Side-chain edits in a nanobody modelled against a biotin attachment protein

The target was a biotin attachment protein, possibly a single domain of it, and the binder was a nanobody (VHH), numbered here sequentially along its chain.

Target sequence: MAEYTVVLPQYGMGMQDGEIVRWLKQPGDVVNEGDTLVEVEAAKTTVEVPSPVSGTLTRIVAEVGETIDVRAPIAIIETA

Starting design: EVQLVESGGGLVQAGGSLRLSCVASGINVEDRSMAWYRQPPGNERDWVATIDSSDTYYADSVKGRFTVSRDNAKNTLYLQMNSLEPEDTATYYCWDIRNDIWGQGTLVTVSS

The predicted pose of the binder on its target:
């Protein structure tokens, strides 16, 4: 089984972190590539973070209210 | 039982290099999402680098100087640290993200 890391993308130039606003998926959910997994707030802008692959969301690392660095892990997707 | 054991830390002069190892048991490091974090003295743990099935990711403060890799035959994760700076002084930890398992850490001290 291959594991893929969902990371906080860099939304704008100079962005260093973002705060987790809400998760739209839960551990155990089957997701498709491109599905919005979580909403993040950075510099008063909401950014939607998509799944990088189709698979199962197995772990949420970053909880609602946490501030996460750009490119740091926020969740794990597992494929066959 | 998953177990991670870091090694390779030590005292090094600024501008020097070190390679850290994280030997895993109870999991295969191949195709697995794993990360390096560090805890500077008196501070919280900071994310350093991540490796997953297809990609690597780096904190801005280490990008271009640090490289995460793995040797699947040895079931070992590596962190190659070049051009070390005093600000890199910290205890370095590897992390199995899926199981939320951390190693005990290895201390890196960079002197000026």
């Amino acid at each position: 089984m291959a594991e893929y890391t969902v990371v906080l993308p860099q939304y704008g130039m100079g962005m260093q972190d973002g705060e987790i606003v809400r998760w739209l998926k839960q551990p155990g959910d089957v997701v498709n590539e491109g599905d919005t997994l979580v909403e993040v707030e950075a510099a008063k802008t909401t950014v939607e973070v998509p799944s990088p692959v189709s698979g199962t969301l197995t772990r949420i690392v970053a909880e609602v209210g946490e501030t996460i660095d750009v490119r740091a892990p926020i969740a794990i997707i597992e494929t066959a | 039982e998953v177990q991670l054991v870091e090694s390779g830390g030590g005292l090094v002069q600024a501008g020097g290099s070190l390679r850290l190892s994280c030997v895993a048991s109870g999991i295969n490091v191949e195709d697995r999402s794993m990360a390096w974090y560090r805890q500077p003295p008196g501070n919280e743990r900071d994310w350093v680098a991540t490796i997953d099935s297809s990609d690597t990711y780096y904190a801005d403060s280490v990008k271009g100087r640090f490289t995460v890799s793995r040797d699947n035959a040895k079931n070992t994760l590596y962190l190659q640290m070049n051009s070390l700076e005093p600000e890199d002084t910290a205890t370095y930890y590897c992390w199995d993200i899926r199981n939320d398992i951390w190693g005990q850490g290895t201390l890196v001290t960079v002197s000026s």

The site comprised target strand residues Ala2, Glu3, Tyr4, Thr5, Val7, Thr58, Arg59, Ile76 and Glu78, and loop residues Met1, Val61, Val70, Arg71, Ala72 and Pro73. The binder's CDR1 and CDR2 loops met the N-terminal strand, its CDR3 lay around target Arg59 and Glu78, and its framework faced the Arg71 loop. All structures and binding effects described here were computed, not measured. Each design was made from, and compared with, the current lead, which was initially the starting design.

1. Ser33Gly removed the side chain of a binder CDR1 serine, which hydrogen-bonded to target Thr5 and, through its backbone, to target Glu3. The design ranked far lower and was dropped. It could not be placed reliably on the target. Glycine's flexibility may have loosened a stretch of backbone that had to stay aligned with the target strand.

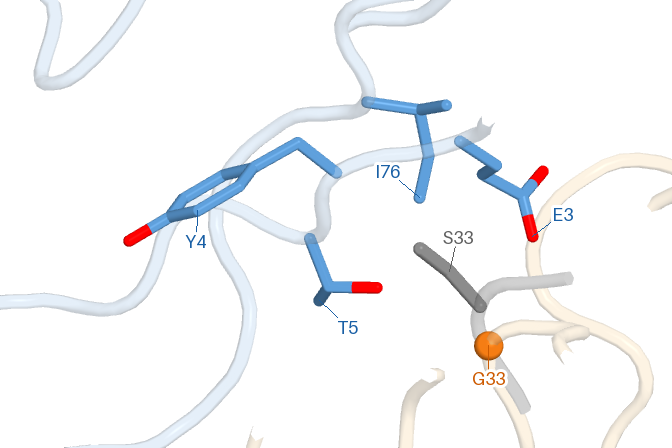
Ser33Gly near target Glu3, Tyr4, Thr5 and Ile76, with the old side chain in gray, the new one in orange and target residues in blue. Each close-up shows one of several predicted models, with close polar atoms joined by dashes; the text goes by what most predictions agree on, which may be fewer bonds.

2. Arg32Asn replaced a binder CDR1 arginine that only grazed target Glu3. Predicted binding was greatly reduced, and the lead was retained. No dependable complex emerged. So faint a contact hardly explained the loss, although a short, neutral side chain may have suited the acidic surroundings less well than a long, positive one.

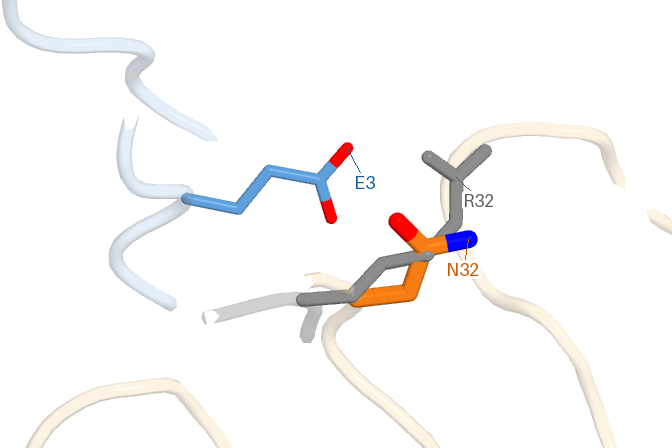
Arg32Asn beside target Glu3.

3. Arg32Gln was combined with Asp52Tyr. Binder Arg32 brushed target Glu3, while Asp52 in CDR2 lay against target Tyr4 and Thr5 and hydrogen-bonded to both the backbone and side chain of Thr5. The predicted effect was strongly negative, and neither edit was kept. The binding position became uncertain. Tyrosine probably could not reproduce aspartate's short-range bonds, but the lost charge at position 32 could also have been responsible.

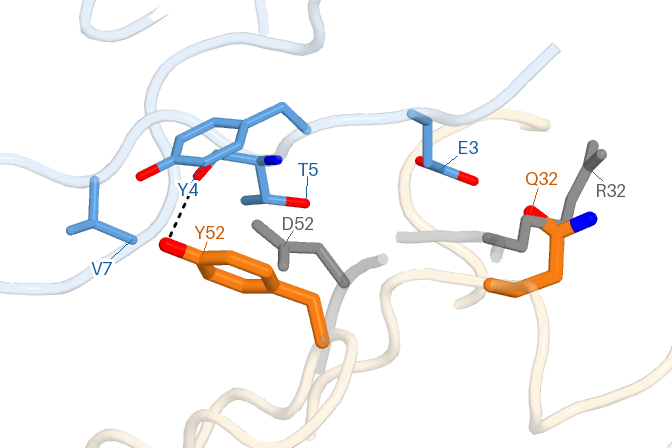
Asp52Tyr and Arg32Gln with target Glu3, Tyr4, Thr5 and Val7.

4. Asp31Gln and Asp52Gln exchanged two binder aspartates for longer, neutral amides. Asp31 in CDR1 touched target Ala2 and shared a backbone hydrogen bond with Glu3, and Asp52 held target Thr5. This design was a much poorer predicted binder and was discarded. It had no well-defined placement. Glutamine may have been too long to preserve the bonds to Thr5, though the two edits could not be separated.

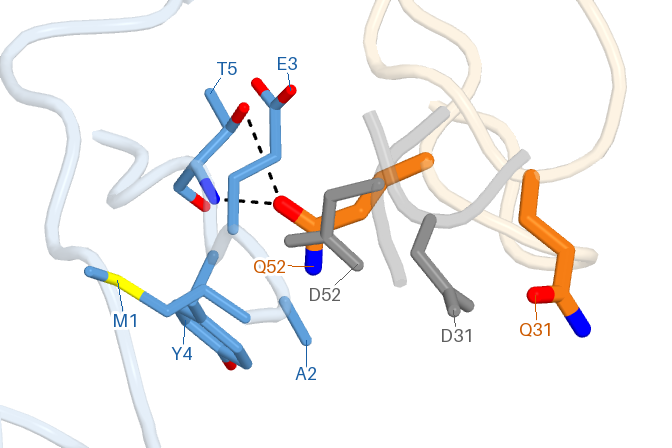
Asp52Gln and Asp31Gln along the target segment from Met1 to Thr5.

5. Asp31Tyr and Asp52Trp put aromatic rings at the same binder positions, which faced target Ala2 and Glu3, and Tyr4 and Thr5, respectively. The design was expected to be a far weaker binder, so the lead stood. Its contacts could not be assigned with confidence. Crowding against the strand was plausible, and every replacement of Asp52 so far had fared badly, although always alongside another edit.

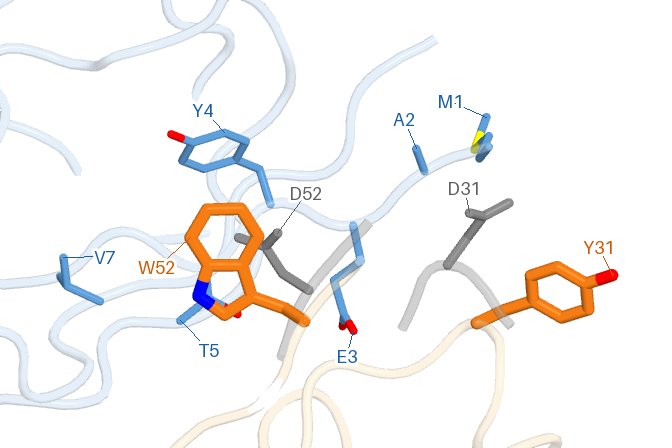
Asp52Trp and Asp31Tyr with target Ala2, Glu3, Tyr4, Thr5 and Val7.

6. Ser33Pro was paired with Ser53Lys. Binder Ser33 bonded to target Glu3 and Thr5, while Ser53 in CDR2 touched target Ala2 and Tyr4 and made a backbone hydrogen bond with Glu3. Predicted binding fell sharply, and the pair was set aside. No reliable arrangement was found. Proline restricts the backbone and lacks an amide hydrogen, and lysine needs far more room than serine, so either could have disturbed the pairing with Glu3.

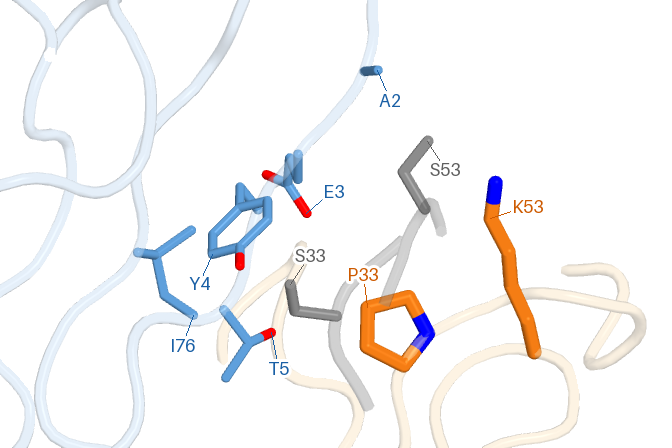
Ser33Pro and Ser53Lys with target Ala2, Glu3, Tyr4, Thr5 and Ile76.

7. Arg32Lys substituted another basic residue for the binder arginine that skimmed target Glu3. The design ranked higher and became the current lead. Lys32 rested more fully against Glu3. Binder Arg98 lost its salt bridge to Glu3 but gained close contact with target Glu78, and binder Asp96 came near the like-charged Glu3. These shifts were mixed, but lysine may have fitted better while retaining the positive charge that asparagine and glutamine lacked.

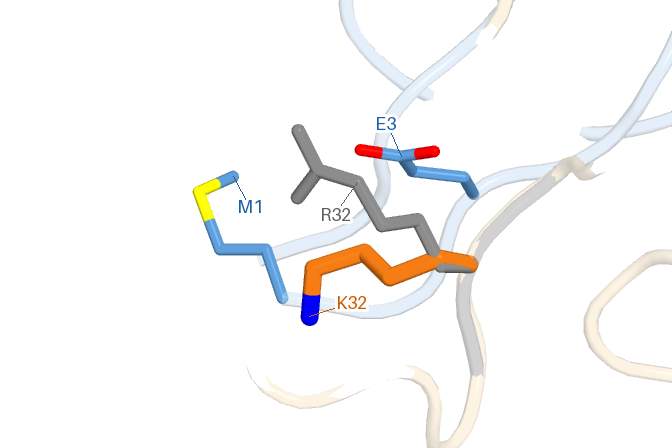
Arg32Lys beside target Met1 and Glu3.

8. Asp31Gly removed the binder side chain at a position that touched target Ala2 and was backbone-bonded to Glu3. Predicted binding was essentially unchanged, and the edit was not adopted. Gly31 kept the backbone bond but lost Ala2. Binder Ser53 picked up contact with Ala2, and Lys32 formed a salt bridge with target Glu3. Position 31 therefore appeared to contribute mainly through its backbone.

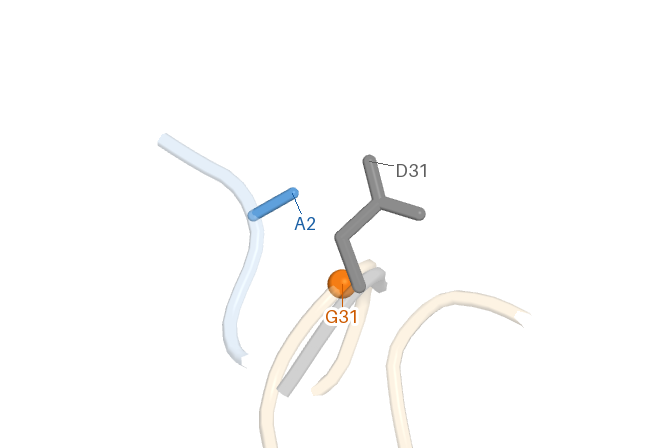
Asp31Gly beside target Ala2.

9. Ser33Ala and Ser53Ala each removed a binder hydroxyl. Both serines bonded through their backbones to target Glu3; Ser33 also hydrogen-bonded to Thr5, and Ser53 touched Tyr4. The result was a better predicted binder and became the current lead, now carrying Lys32, Ala33 and Ala53.

Both backbone bonds survived, and Ala53 contacted target Ala2 as well as Tyr4. The bond from position 33 to Thr5 disappeared, and binder Asp52 lay less closely against Thr5 while still hydrogen-bonding to it. Small methyl groups may have suited this close approach, though neither edit could be credited alone. The Ser33 hydroxyl was dispensable here, suggesting that glycine had suffered from its flexibility or its missing β-carbon.

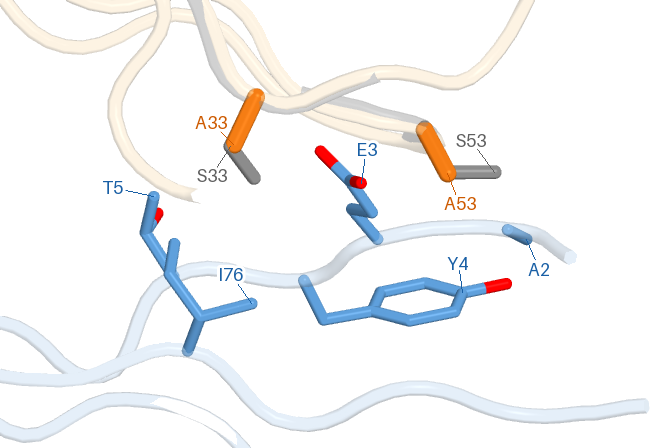
Ser53Ala and Ser33Ala with target Ala2, Glu3, Tyr4, Thr5 and Ile76.

10. Val29Ile enlarged a binder CDR1 residue with no persistent target contact, and Ser54Ala altered a CDR2 residue that only brushed target Tyr4. The predicted effect was heavily negative, and both edits were dropped. The complex was no longer modelled reliably. The original contacts did not account for this, though an effect on loop shape was possible.

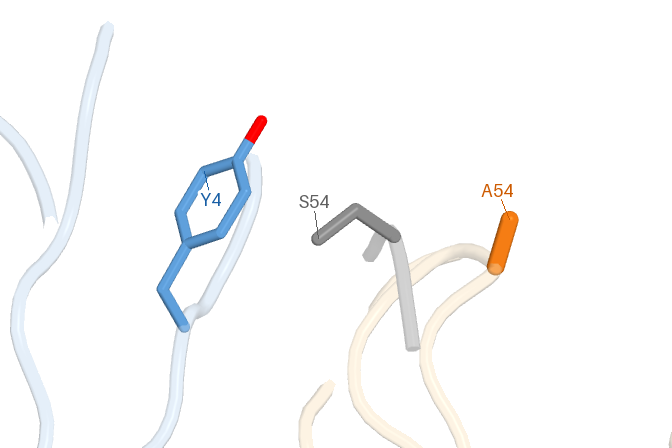
Ser54Ala near target Tyr4, with the variant overlaid on the earlier design's pose.

11. Ser54Ala was next made alone, at the binder's marginal contact with target Tyr4. The design ranked far below the current lead and was not kept. It too lacked a dependable placement, so Val29Ile was not needed to produce such a loss. The serine hydroxyl might have helped to shape CDR2, but the target contacts offered no explanation.

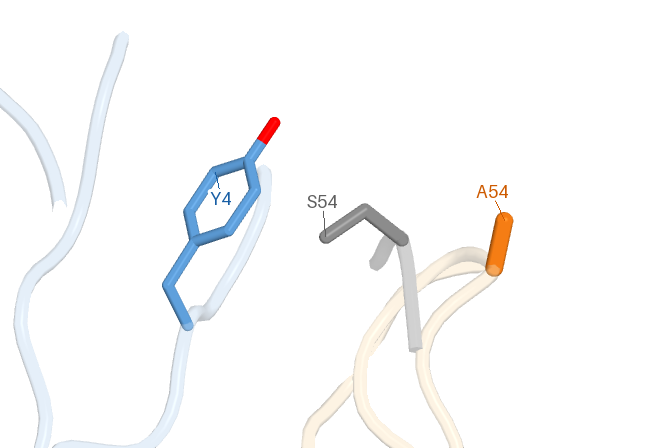
Ser54Ala beside target Tyr4, shown with the variant superimposed on the earlier design's pose.

12. Tyr57Phe removed the hydroxyl from a binder CDR2 ring that rested on target Val7. Predicted binding stayed about level, and the lead kept its tyrosine. Phe57 made the same contact, which suggested that the ring supplied what the nonpolar valine needed and the hydroxyl added little.

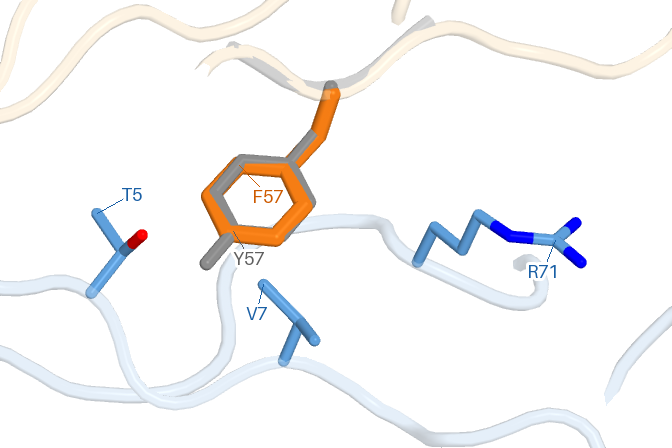
Tyr57Phe with target Thr5, Val7 and Arg71.

13. Ala33Pro and Tyr57Asp changed the binder's backbone link to target Glu3 and its ring against target Val7. This design was expected to bind much more weakly and was discarded. Its position on the target was unresolved. Proline may have distorted the backbone, and a small, charged aspartate would be a poor partner for valine; either might have sufficed.

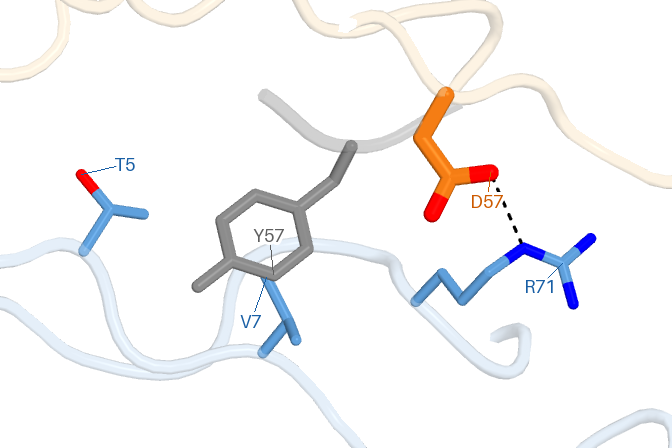
Tyr57Asp with target Thr5, Val7 and Arg71.

14. Glu30Ser and Asp31Leu removed two negative charges from the binder's CDR1. Glu30 had no lasting target contact, whereas Asp31 touched target Ala2 and was backbone-bonded to Glu3. The predicted effect was neutral, and the lead stood. Ser30 likewise made no steady contact, Leu31 preserved both interactions, and binder Lys32 gained a salt bridge with Glu3. As with glycine, the side chain at position 31 seemed to matter little.

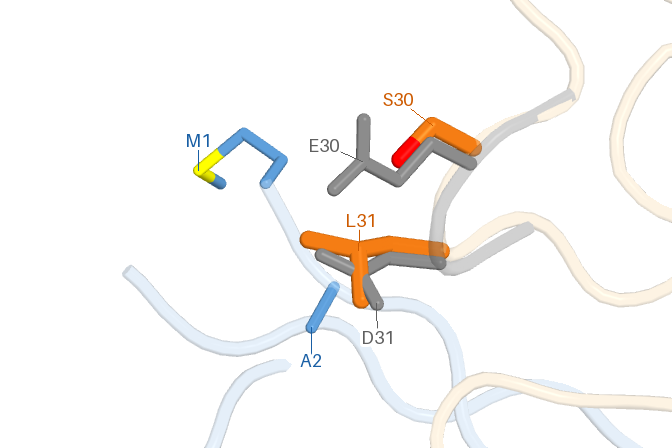
Asp31Leu and Glu30Ser near target Met1 and Ala2.

15. Ala53Arg introduced a long, charged side chain where the binder fitted against target Ala2 and Tyr4 and shared a backbone bond with Glu3. Predicted binding was severely reduced, and alanine was retained. No trustworthy complex was obtained. Together with the earlier lysine design, this suggested that position 53 had too little room for a long basic residue, despite the acidic Glu3 nearby.

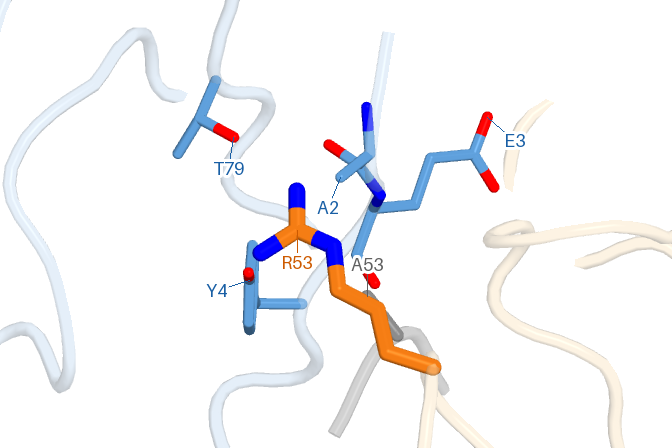
Ala53Arg with target Ala2, Glu3, Tyr4 and Thr79, with the variant overlaid on the earlier design's pose.

16. Asp31Leu was combined with Ser54Ala. Binder Asp31 engaged target Ala2 and the Glu3 backbone, and Ser54 lightly touched target Tyr4. The design ranked about the same as the current lead and did not replace it. Leu31 kept its contacts, Ala54 settled against Tyr4, and binder Lys32 formed a salt bridge with Glu3. The serine hydroxyl was thus not strictly required, but the contacts did not explain why alanine was tolerated only alongside Leu31.

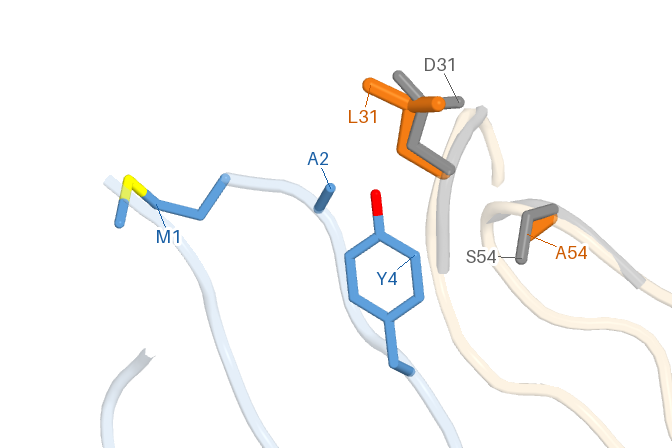
Asp31Leu and Ser54Ala with target Met1, Ala2 and Tyr4.

17. Ser54Asp placed a charge at the binder's faint contact with target Tyr4, while Tyr57Met replaced the ring on target Val7 with a flexible chain. The design was a far poorer predicted binder, and neither edit was carried forward. Its placement was uncertain. Methionine may have covered Val7 less well than a ring, but position 54 had already proved sensitive, so the cause remained open.

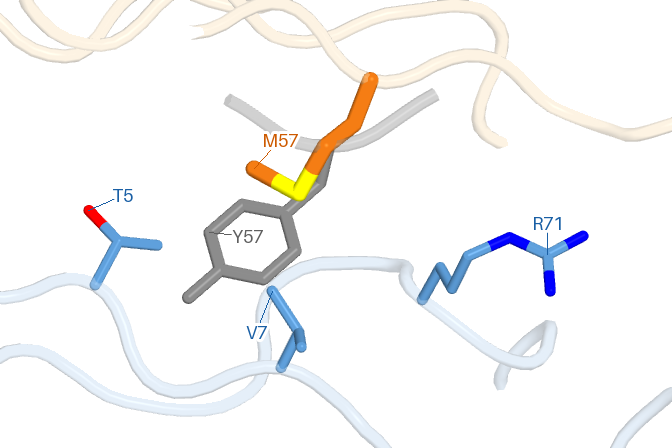
Tyr57Met with target Thr5, Val7 and Arg71.

18. Arg98Lys altered a binder CDR3 residue that lay against target Glu3, Thr58 and Glu78, with a hydrogen bond to Thr58 and a salt bridge to Glu78. Predicted binding was virtually unchanged, and arginine stayed. Lys98 kept the Glu3 contact and the Glu78 salt bridge but lost Thr58, while binder Lys32 gained a salt bridge with Glu3. The bond to Thr58 appeared to be expendable.

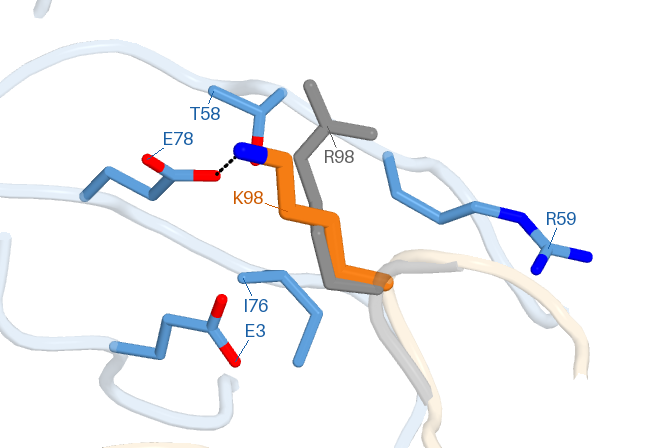
Arg98Lys with target Glu3, Thr58, Arg59, Ile76 and Glu78.

19. Asp31Gly was paired with Arg98Leu. Binder Asp31 touched target Ala2 and was backbone-bonded to Glu3, while Arg98 touched Glu3 and bonded to target Thr58 and Glu78. The predicted effect was negligible, and the lead was retained. Gly31 kept only its backbone bond. Leu98 still lay against Glu3, Thr58 and Glu78, without the hydrogen bond or salt bridge, and binder Lys32 again formed a salt bridge with Glu3. Covering this patch may have mattered more than matching its charge, although the new salt bridge could have compensated.

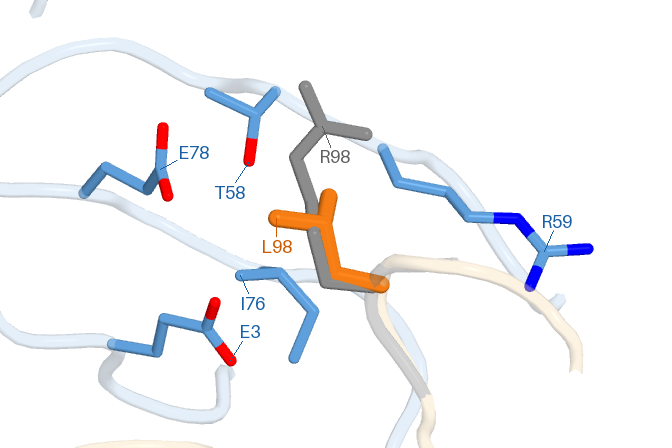
Arg98Leu with target Glu3, Thr58, Arg59, Ile76 and Glu78.

The best design overall was design 9, which carried Arg32Lys, Ser33Ala and Ser53Ala. It was expected to be a stronger binder than the starting design, and its interface was predicted with confidence.

Final design: EVQLVESGGGLVQAGGSLRLSCVASGINVEDKAMAWYRQPPGNERDWVATIDASDTYYADSVKGRFTVSRDNAKNTLYLQMNSLEPEDTATYYCWDIRNDIWGQGTLVTVSS

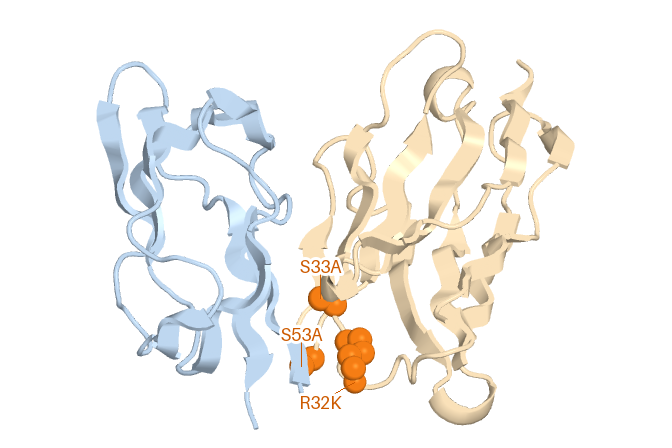
The whole final complex, with the target in pale blue, the binder in pale orange and the side chains that differ from the start as orange spheres.

The predictions favored a binder that fitted closely along the target's N-terminal strand, with backbone hydrogen bonds from binder positions 31, 33 and 53 to target Glu3. Positions 33 and 53 did best with small side chains, as a pair of alanines, and position 32 with lysine. Asp52 hydrogen-bonded to target Thr5 and appeared worth preserving, though it was never edited alone. Position 57 was suited by an aromatic ring, tyrosine or phenylalanine, against target Val7. Position 31 accepted glycine or leucine, and position 98 accepted lysine or, alongside Gly31, leucine, all without predicted gain.

The rest of the modelled interface was never edited, so its preferences remained untested. Binder Trp47 lay against target Arg71, Ala72 and Pro73, Thr50 against Thr5, and Trp95 against Val61. Binder Ile97 contacted target Pro73 and Ile76 and made a backbone bond to Arg59, while binder Asp60 and Asp100 formed salt bridges with target Arg71 and Arg59, respectively.

The predictions argued against glycine at binder position 33, asparagine at 32 and arginine at 53. On the weaker evidence of paired edits, they also disfavored proline at 33, glutamine at 32, lysine at 53, larger residues at 52 and loss of the ring at 57. Serine was the safest choice at position 54, where even a marginal contact with the target did not make the residue free to change.